Supplementary Note: Sequence variants of a 63-residue minibinder against a PTS sugar transporter subunit IIA

The target was the PTS sugar transporter subunit IIA from Wenzhouxiangella, possibly a single domain of it.

Target sequence: MHRRPAPVGLHRRSHRTGIARRRHARTGQSPGAGTVTGIILVTHDGLGEAIRLEAENILDRPVNVTTVAVKYRSGVEETLEALRLALAAGADKQGAVVLTDLPGATPHNLASQTADECGMPVVSGLNLPMLLKVINHAGTAPTELAELAARGGSQGIVRA

Starting binder sequence: NNHLSKEERKRQRVALLEQEQQEHLDELEELGRSGEISKEEAEQRMRNVRKVYNVIIRQIRSE

Structures and outcomes alike were computed, with each sequence change judged from a predicted model of the complex and nothing measured.

1. The first variant carried three mutations: E to W at position 20 and L to I at position 28, both in helix 1, and V to L at position 55 in helix 2. The incumbent, here the starting binder, had no reliable predicted placement on the target, so no contacts could be assigned to the old residues. The variant was a poorer predicted binder, and the incumbent was kept. The new side chains could not be placed reliably either, so the contacts do not explain the drop, and the three effects cannot be separated.

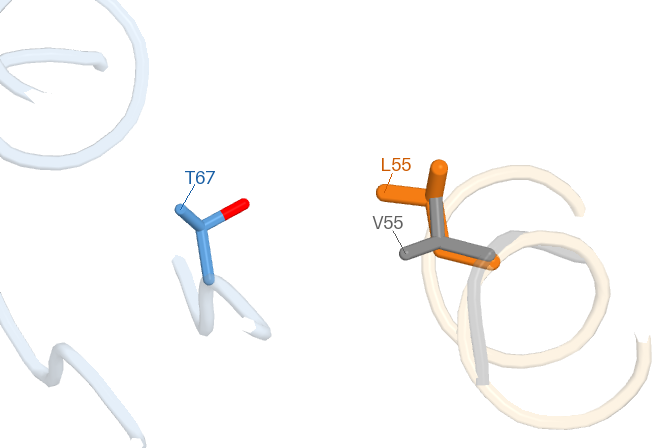
Close-up of V55L, with the old side chain in gray, the new one in orange and target residue T67 in blue. Here and below, any dashes link polar atoms that lie close in one sampled model; the description keeps to bonds found in a majority of the models.

2. The next variant had a single mutation, R to K at position 45 in helix 2. R45 had no assignable partner in the unplaced incumbent. Predicted binding was weaker with lysine, and R45 was retained. K45 had no dependable contacts. Lysine keeps the positive charge but loses arginine's broad, flat head group, which may have mattered here.

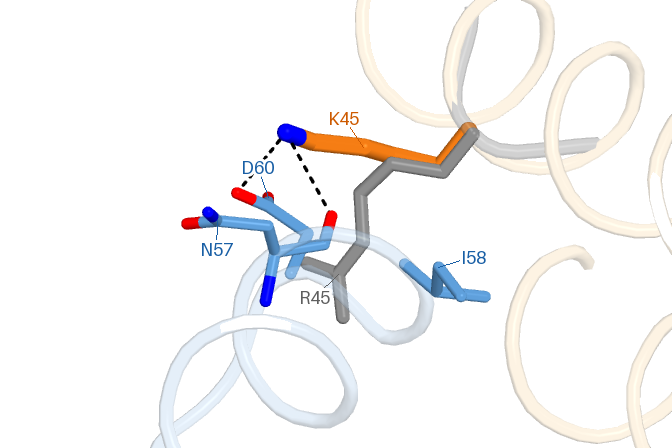
Close-up of R45K, with target residues N57, I58 and D60.

3. Three mutations were then combined: E to K at position 36 and I to V at position 37, in the loop between the helices, and V to I at position 55 in helix 2. None of the old residues had a known contact. This variant ranked lower than the incumbent, which stayed unchanged. With no trustworthy placement before or after, the result cannot be assigned to the loop's charge, its smaller aliphatic residue or the larger one in helix 2.

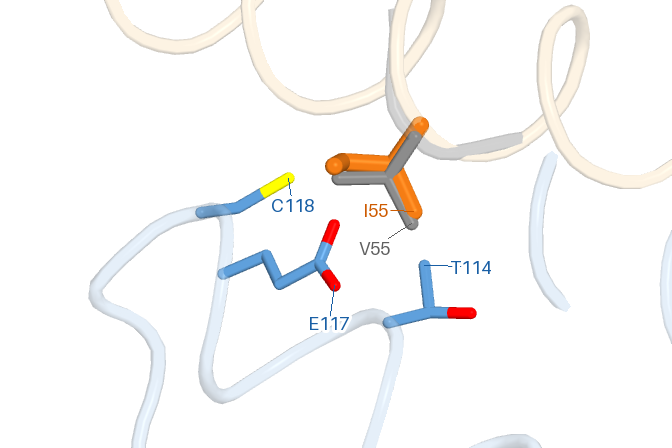
Close-up of V55I, with target residues T114, E117 and C118.

4. In this variant R became W at position 33, near the end of helix 1. R33 had no contact that could be named. The variant ranked level with the incumbent, which was not replaced. W33 was not confidently placed, so exchanging a charged side chain for a large aromatic one had no visible consequence at the interface.

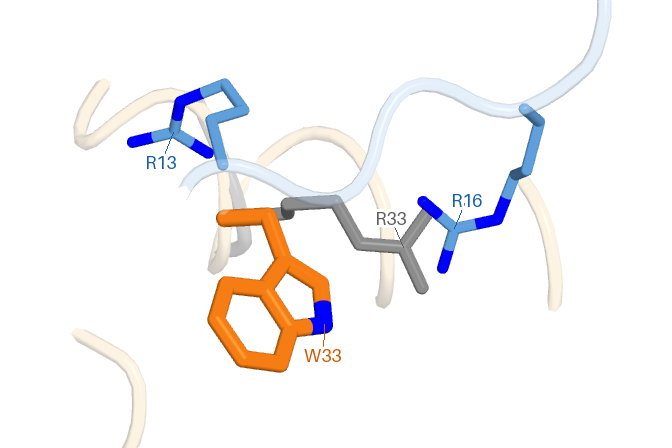
Close-up of R33W, with target residues R13 and R16.

5. This variant joined R to I at position 13 in helix 1 with N to E at position 48 and Q to W at position 59, both in helix 2. Contacts of the old residues were still undefined. It was a poorer predicted binder and was not carried forward. The mutations removed one positive charge, added a negative one and introduced a bulky aromatic, but no reliable pose showed which of these was harmful.

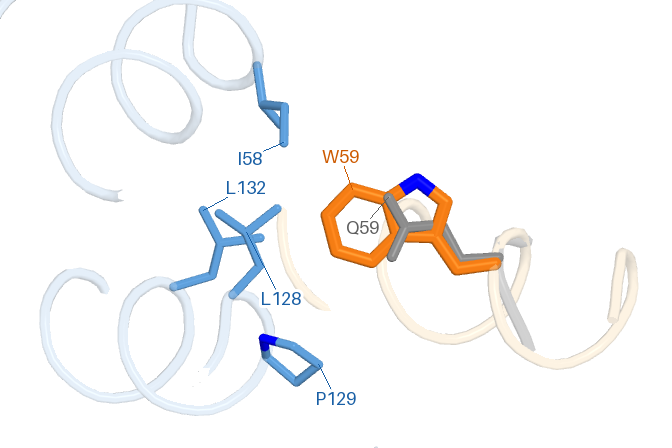
Close-up of Q59W, with target residues I58, L128, P129 and L132.

6. A single loop mutation followed, I to L at position 37. I37 had no assigned partner on the target. The predicted ranking was essentially unchanged, and the starting binder remained the incumbent. L37 made no lasting contact with the target, which fits a conservative exchange between two aliphatic residues of equal size.

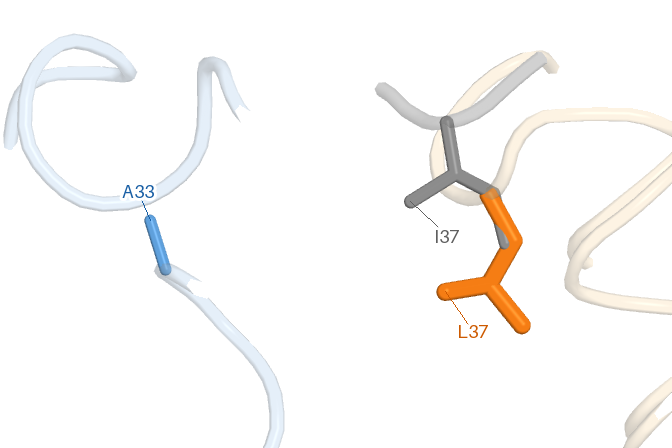
Close-up of I37L, with target residue A33.

7. Position 56 in helix 2 was changed from I to V. The contacts of I56 were unknown at this stage. Predicted binding was weaker, and I56 was kept. V56 could not be placed with confidence. Valine is one methylene shorter, so a loss of greasy surface is a possible cause, though no contact shows it directly.

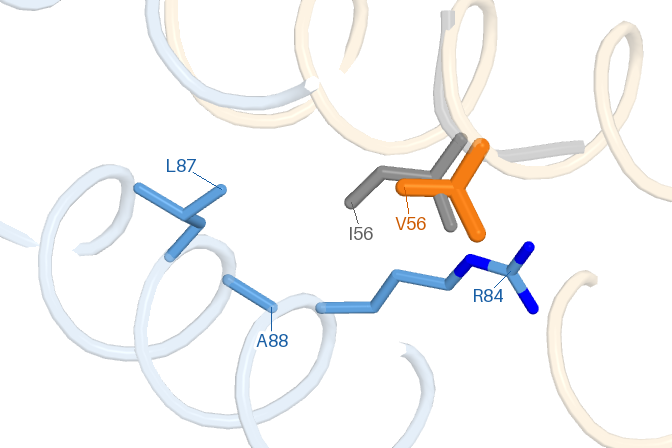
Close-up of I56V, with target residues R84, L87 and A88.

8. K was replaced by R at position 51, in the middle of helix 2. K51 had no contact that could be assigned. This variant ranked higher and became the incumbent. R51 was modelled with a hydrogen bond to the backbone of the target's E117 and lay against C118. Arginine offers more hydrogen-bonding groups than lysine at the same charge, which probably helped it hold this spot.

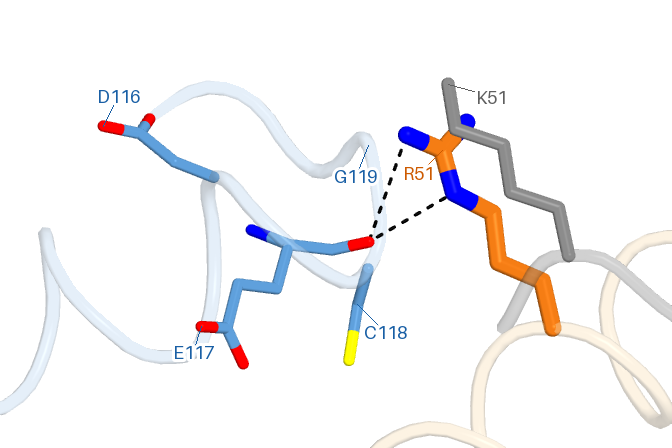
Close-up of K51R, with target residues D116, E117, C118 and G119.

9. With R51 in place, three helix 2 mutations were combined: R to L at position 45, V to I at position 49 and V to I at position 55. In the incumbent, R45 hydrogen-bonded to the backbone of the target's G34 and D92 and rested on K93; V49 lay against A91 and D92, and V55 against E117 and C118. The variant was a far poorer predicted binder, so the incumbent stood. None of the new residues had a reliable placement. Leucine cannot replace arginine's side-chain hydrogen bonds, a likely contribution, but the share of each mutation is unknown.

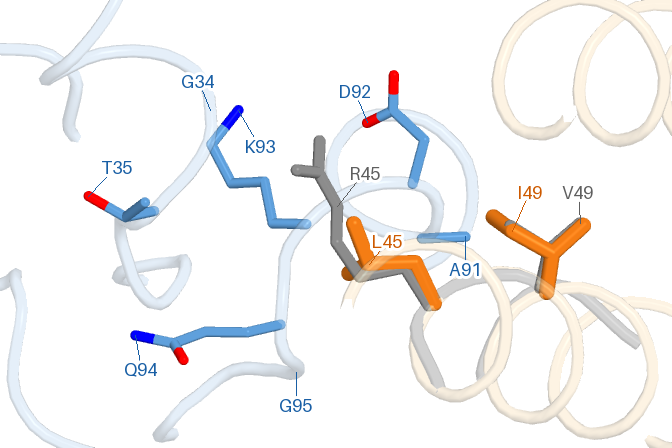
Close-up of R45L and V49I, with the variant laid onto the earlier design's pose and target residues including G34, A91, D92 and K93.

10. At position 53 in helix 2, Y was changed to F. Y53 sat against A88 and A91 of the target. The variant ranked far higher and became the incumbent. F53 kept the same two alanine contacts without the hydroxyl; a plausible reason is that this nonpolar patch gave the polar group little to pair with. Elsewhere, the binder's E20 now touched A88 and H24 hydrogen-bonded to the A88 backbone, while R45 no longer rested on K93.

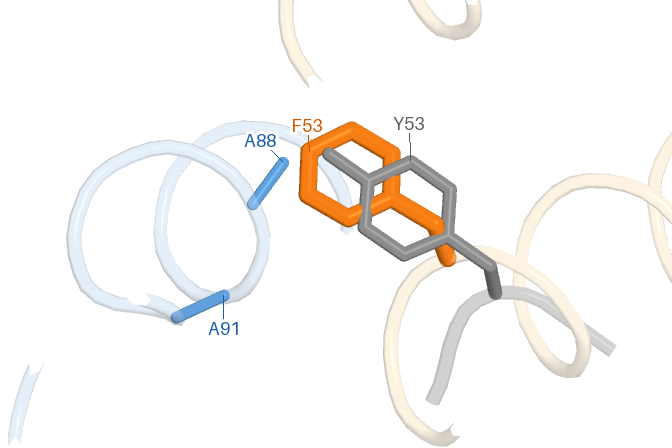
Close-up of Y53F, with target residues A88 and A91.

11. The R to W mutation at position 33 was made again, now beside R51 and F53. R33 had no persistent target contact. The outcome was a tie, and the incumbent was left as it was. W33 only grazed the target's R16. The pose shifted, with R45 regaining its contact with K93 but losing its hydrogen bond to the G34 backbone, an exchange consistent with little net change.

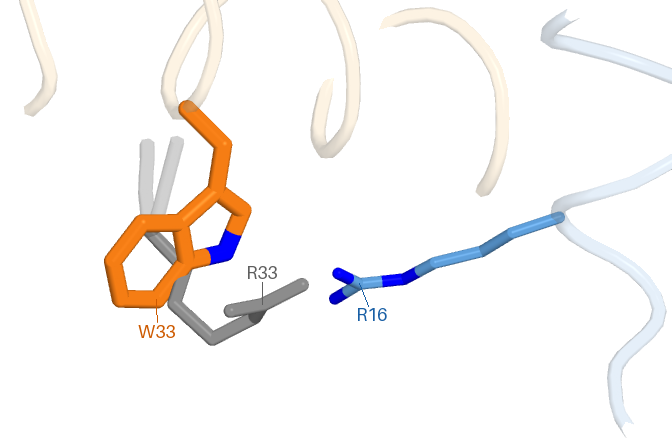
Close-up of R33W, with target residue R16.

12. Three mutations came together: E to Q at position 36 in the loop, and I to Q at position 56 and I to K at position 60 in helix 2. E36 skimmed the target's R26 and Q29, I56 lay against R84 and A88, and I60 lightly met R84. Predicted binding was far weaker, and the variant was dropped. Its placement was no longer reliable. Two greasy side chains had become polar or charged, a probable cause, although the mutations were not tested apart.

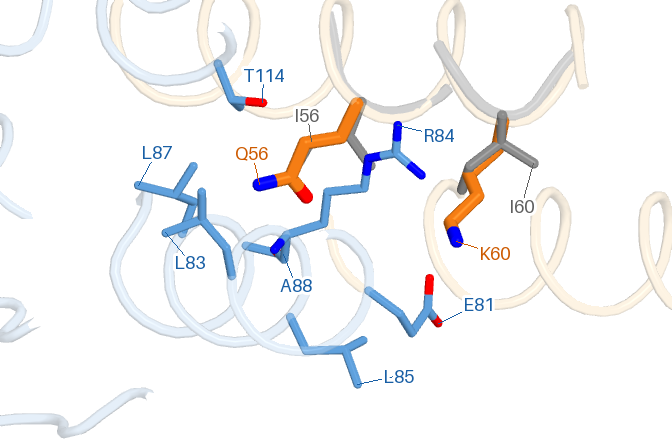
Close-up of I56Q and I60K, with the variant laid onto the earlier design's pose and target residues including E81, R84, L87 and A88.

13. Position 53 was revisited, F to M. F53 rested on the target's A88 and A91. The variant ranked far lower, and F53 stayed. No dependable pose remained for M53. Methionine is also nonpolar but flexible and without a ring, which suggests that a rigid aromatic suits the alanine patch better.

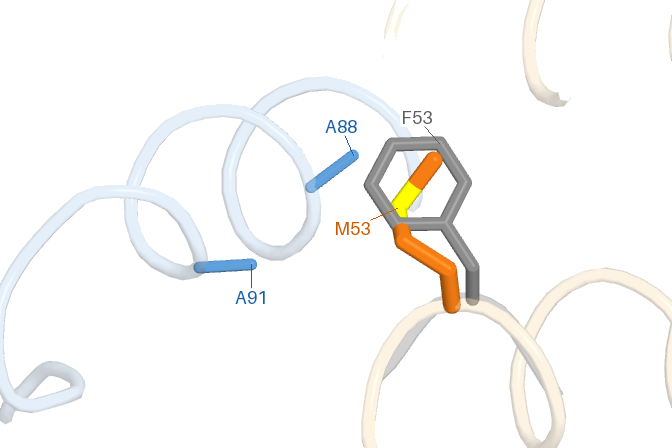
Close-up of F53M, with target residues A88 and A91.

14. N was replaced by R at position 48 in helix 2. N48 hydrogen-bonded to the backbone of the target's A91. The variant was a better predicted binder and became the incumbent. R48 reached further, lying against A91, Q94 and M120 and hydrogen-bonding to the K93 backbone. R45 also came to rest on D92 and K93, while its hydrogen bond to the G34 backbone and the A88 contacts of E20 and H24 were lost. Arginine's greater length probably accounts for the wider contact.

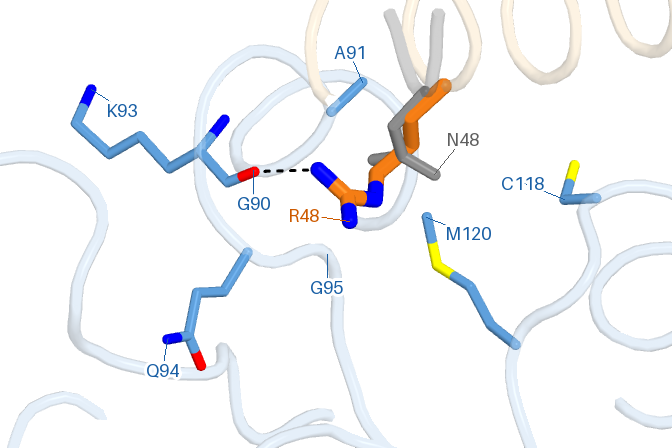
Close-up of N48R, with target residues including A91, K93, Q94 and M120.

15. I was shortened to V at position 60, near the end of helix 2. I60 made only a light contact with the target's R84. Predicted binding was far weaker, and I60 was retained. V60 met R84 just as lightly, and the binder's E63 now sat near the target's E77, a pairing of like charges. These small differences do not explain so large a drop.

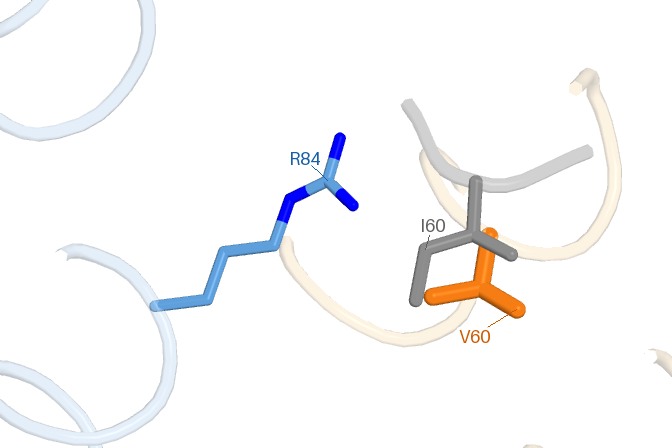
Close-up of I60V, with target residue R84.

16. H was changed to Y at position 24 in helix 1. H24 lay against the target's D92. The variant ranked far lower, leaving the incumbent in place. Y24 touched both A88 and D92, but the pose moved: L28 left D92 and R45 left K93, while R48 gained a hydrogen bond to the A91 backbone. The larger aromatic may have been too bulky for this site.

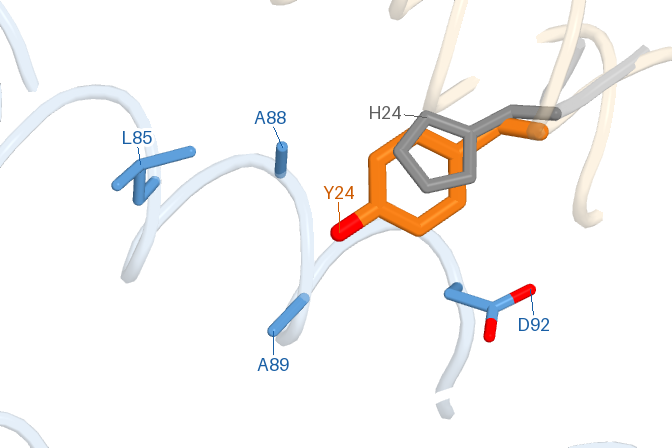
Close-up of H24Y, with target residues L85, A88, A89 and D92.

17. This variant combined L to A at position 28 in helix 1, E to K at position 36 in the loop and I to L at position 60 in helix 2. L28 lay against the target's D92, E36 skimmed M1 and I60 lightly met R84. It was a far poorer predicted binder and was set aside. None of the three new residues kept a lasting contact, and R45 and V49 lost theirs with K93 and D92. Alanine's small size may explain the gap at position 28, but the overall loss cannot be assigned to one mutation.

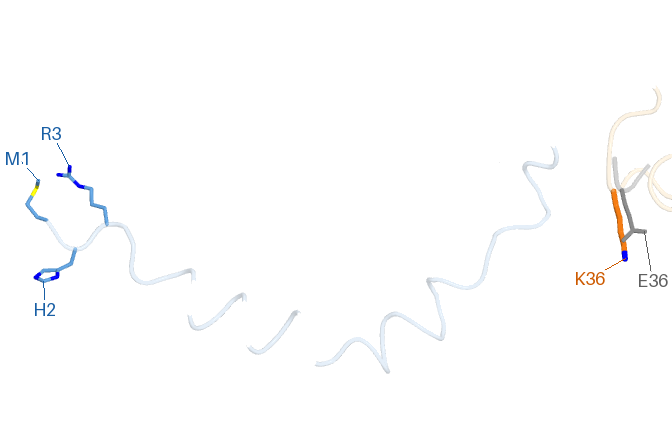
Close-up of E36K, with target residues M1, H2 and R3.

18. Three helix 1 mutations were combined: L to Y at position 17, H to K at position 24 and R to W at position 33. L17 and R33 had no stable target contact, while H24 lay against D92. The variant ranked higher and became the incumbent. Y17 hydrogen-bonded to the target's E81 and lay against E81 and L85; K24 formed a salt bridge with D92; W33 still touched nothing consistently. Opposite charges make K24 a natural partner for D92, though the gain belongs to the set. Q59 also gained hydrogen bonds to E117 and the Q113 backbone.

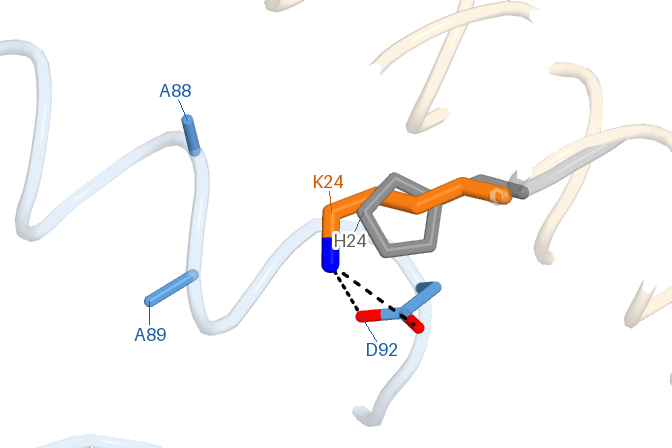
Close-up of H24K, with target residues A88, A89 and D92.

19. E became S at position 63, in the tail after helix 2. E63 formed a salt bridge with the target's R84 but also sat near the like-charged E77. The variant ranked about equal to the incumbent, which was kept. S63 only brushed E77. Losing an attraction and a repulsion together may explain the near balance, even though Q59 also lost its hydrogen bond to E117.

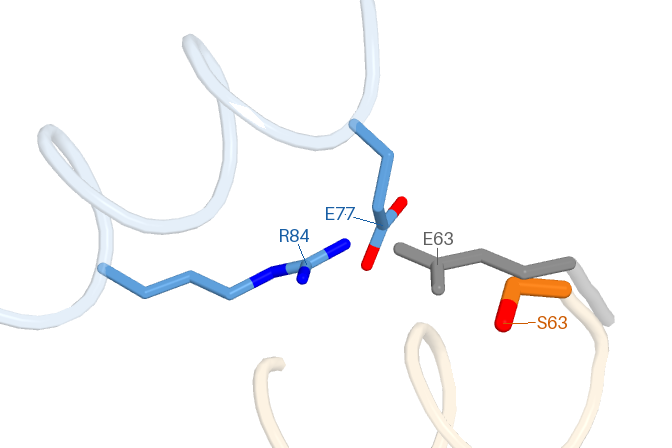
Close-up of E63S, with target residues E77 and R84.

The overall best design was the variant from paragraph 18, carrying L17Y, H24K, R33W, N48R, K51R and Y53F. It ranked far higher than the starting binder, with a confidently predicted interface.

Final binder sequence: NNHLSKEERKRQRVALYEQEQQEKLDELEELGWSGEISKEEAEQRMRRVRRVFNVIIRQIRSE

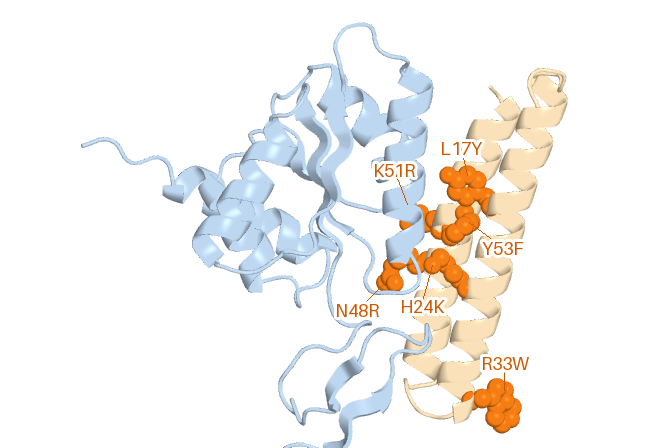
The whole final complex, with the target in pale blue, the binder in pale orange and the side chains that differ from the start as orange spheres.

The predictions favor a binder whose helix 2 carries most of the interface. Position 53 should be a flat, nonpolar aromatic against the target's A88: phenylalanine ranked above tyrosine and far above methionine. Arginine is favored at 48 and 51, where it reaches the target's backbone at K93 and E117, and at 45, where lysine ranked lower and leucine was part of a much poorer set. Aliphatic residues suit 49, 52, 55 and 56; the swaps tried at 49, 55 and 56 all came with lower rankings, though only I56V was tested alone. I60 is also best kept, for reasons its light contact does not reveal.

Helix 1 should answer the target's acidic residues. Lysine at 24 pairs with D92, whereas tyrosine there ranked far lower; tyrosine at 17 and arginine at 13 both engage E81. The evidence for Y17 and K24 comes from one combined variant. Leucine at 28 adds contact with D92, and Q59 and R58 engage E117, though neither R58 nor V52 was varied.

What to avoid is polar replacement of the greasy helix 2 residues, and further acidic groups near D92 and E77. Positions 33 and 63 appear tolerant, since single mutations there left the predicted ranking about the same, so they offer room for change but little expected gain.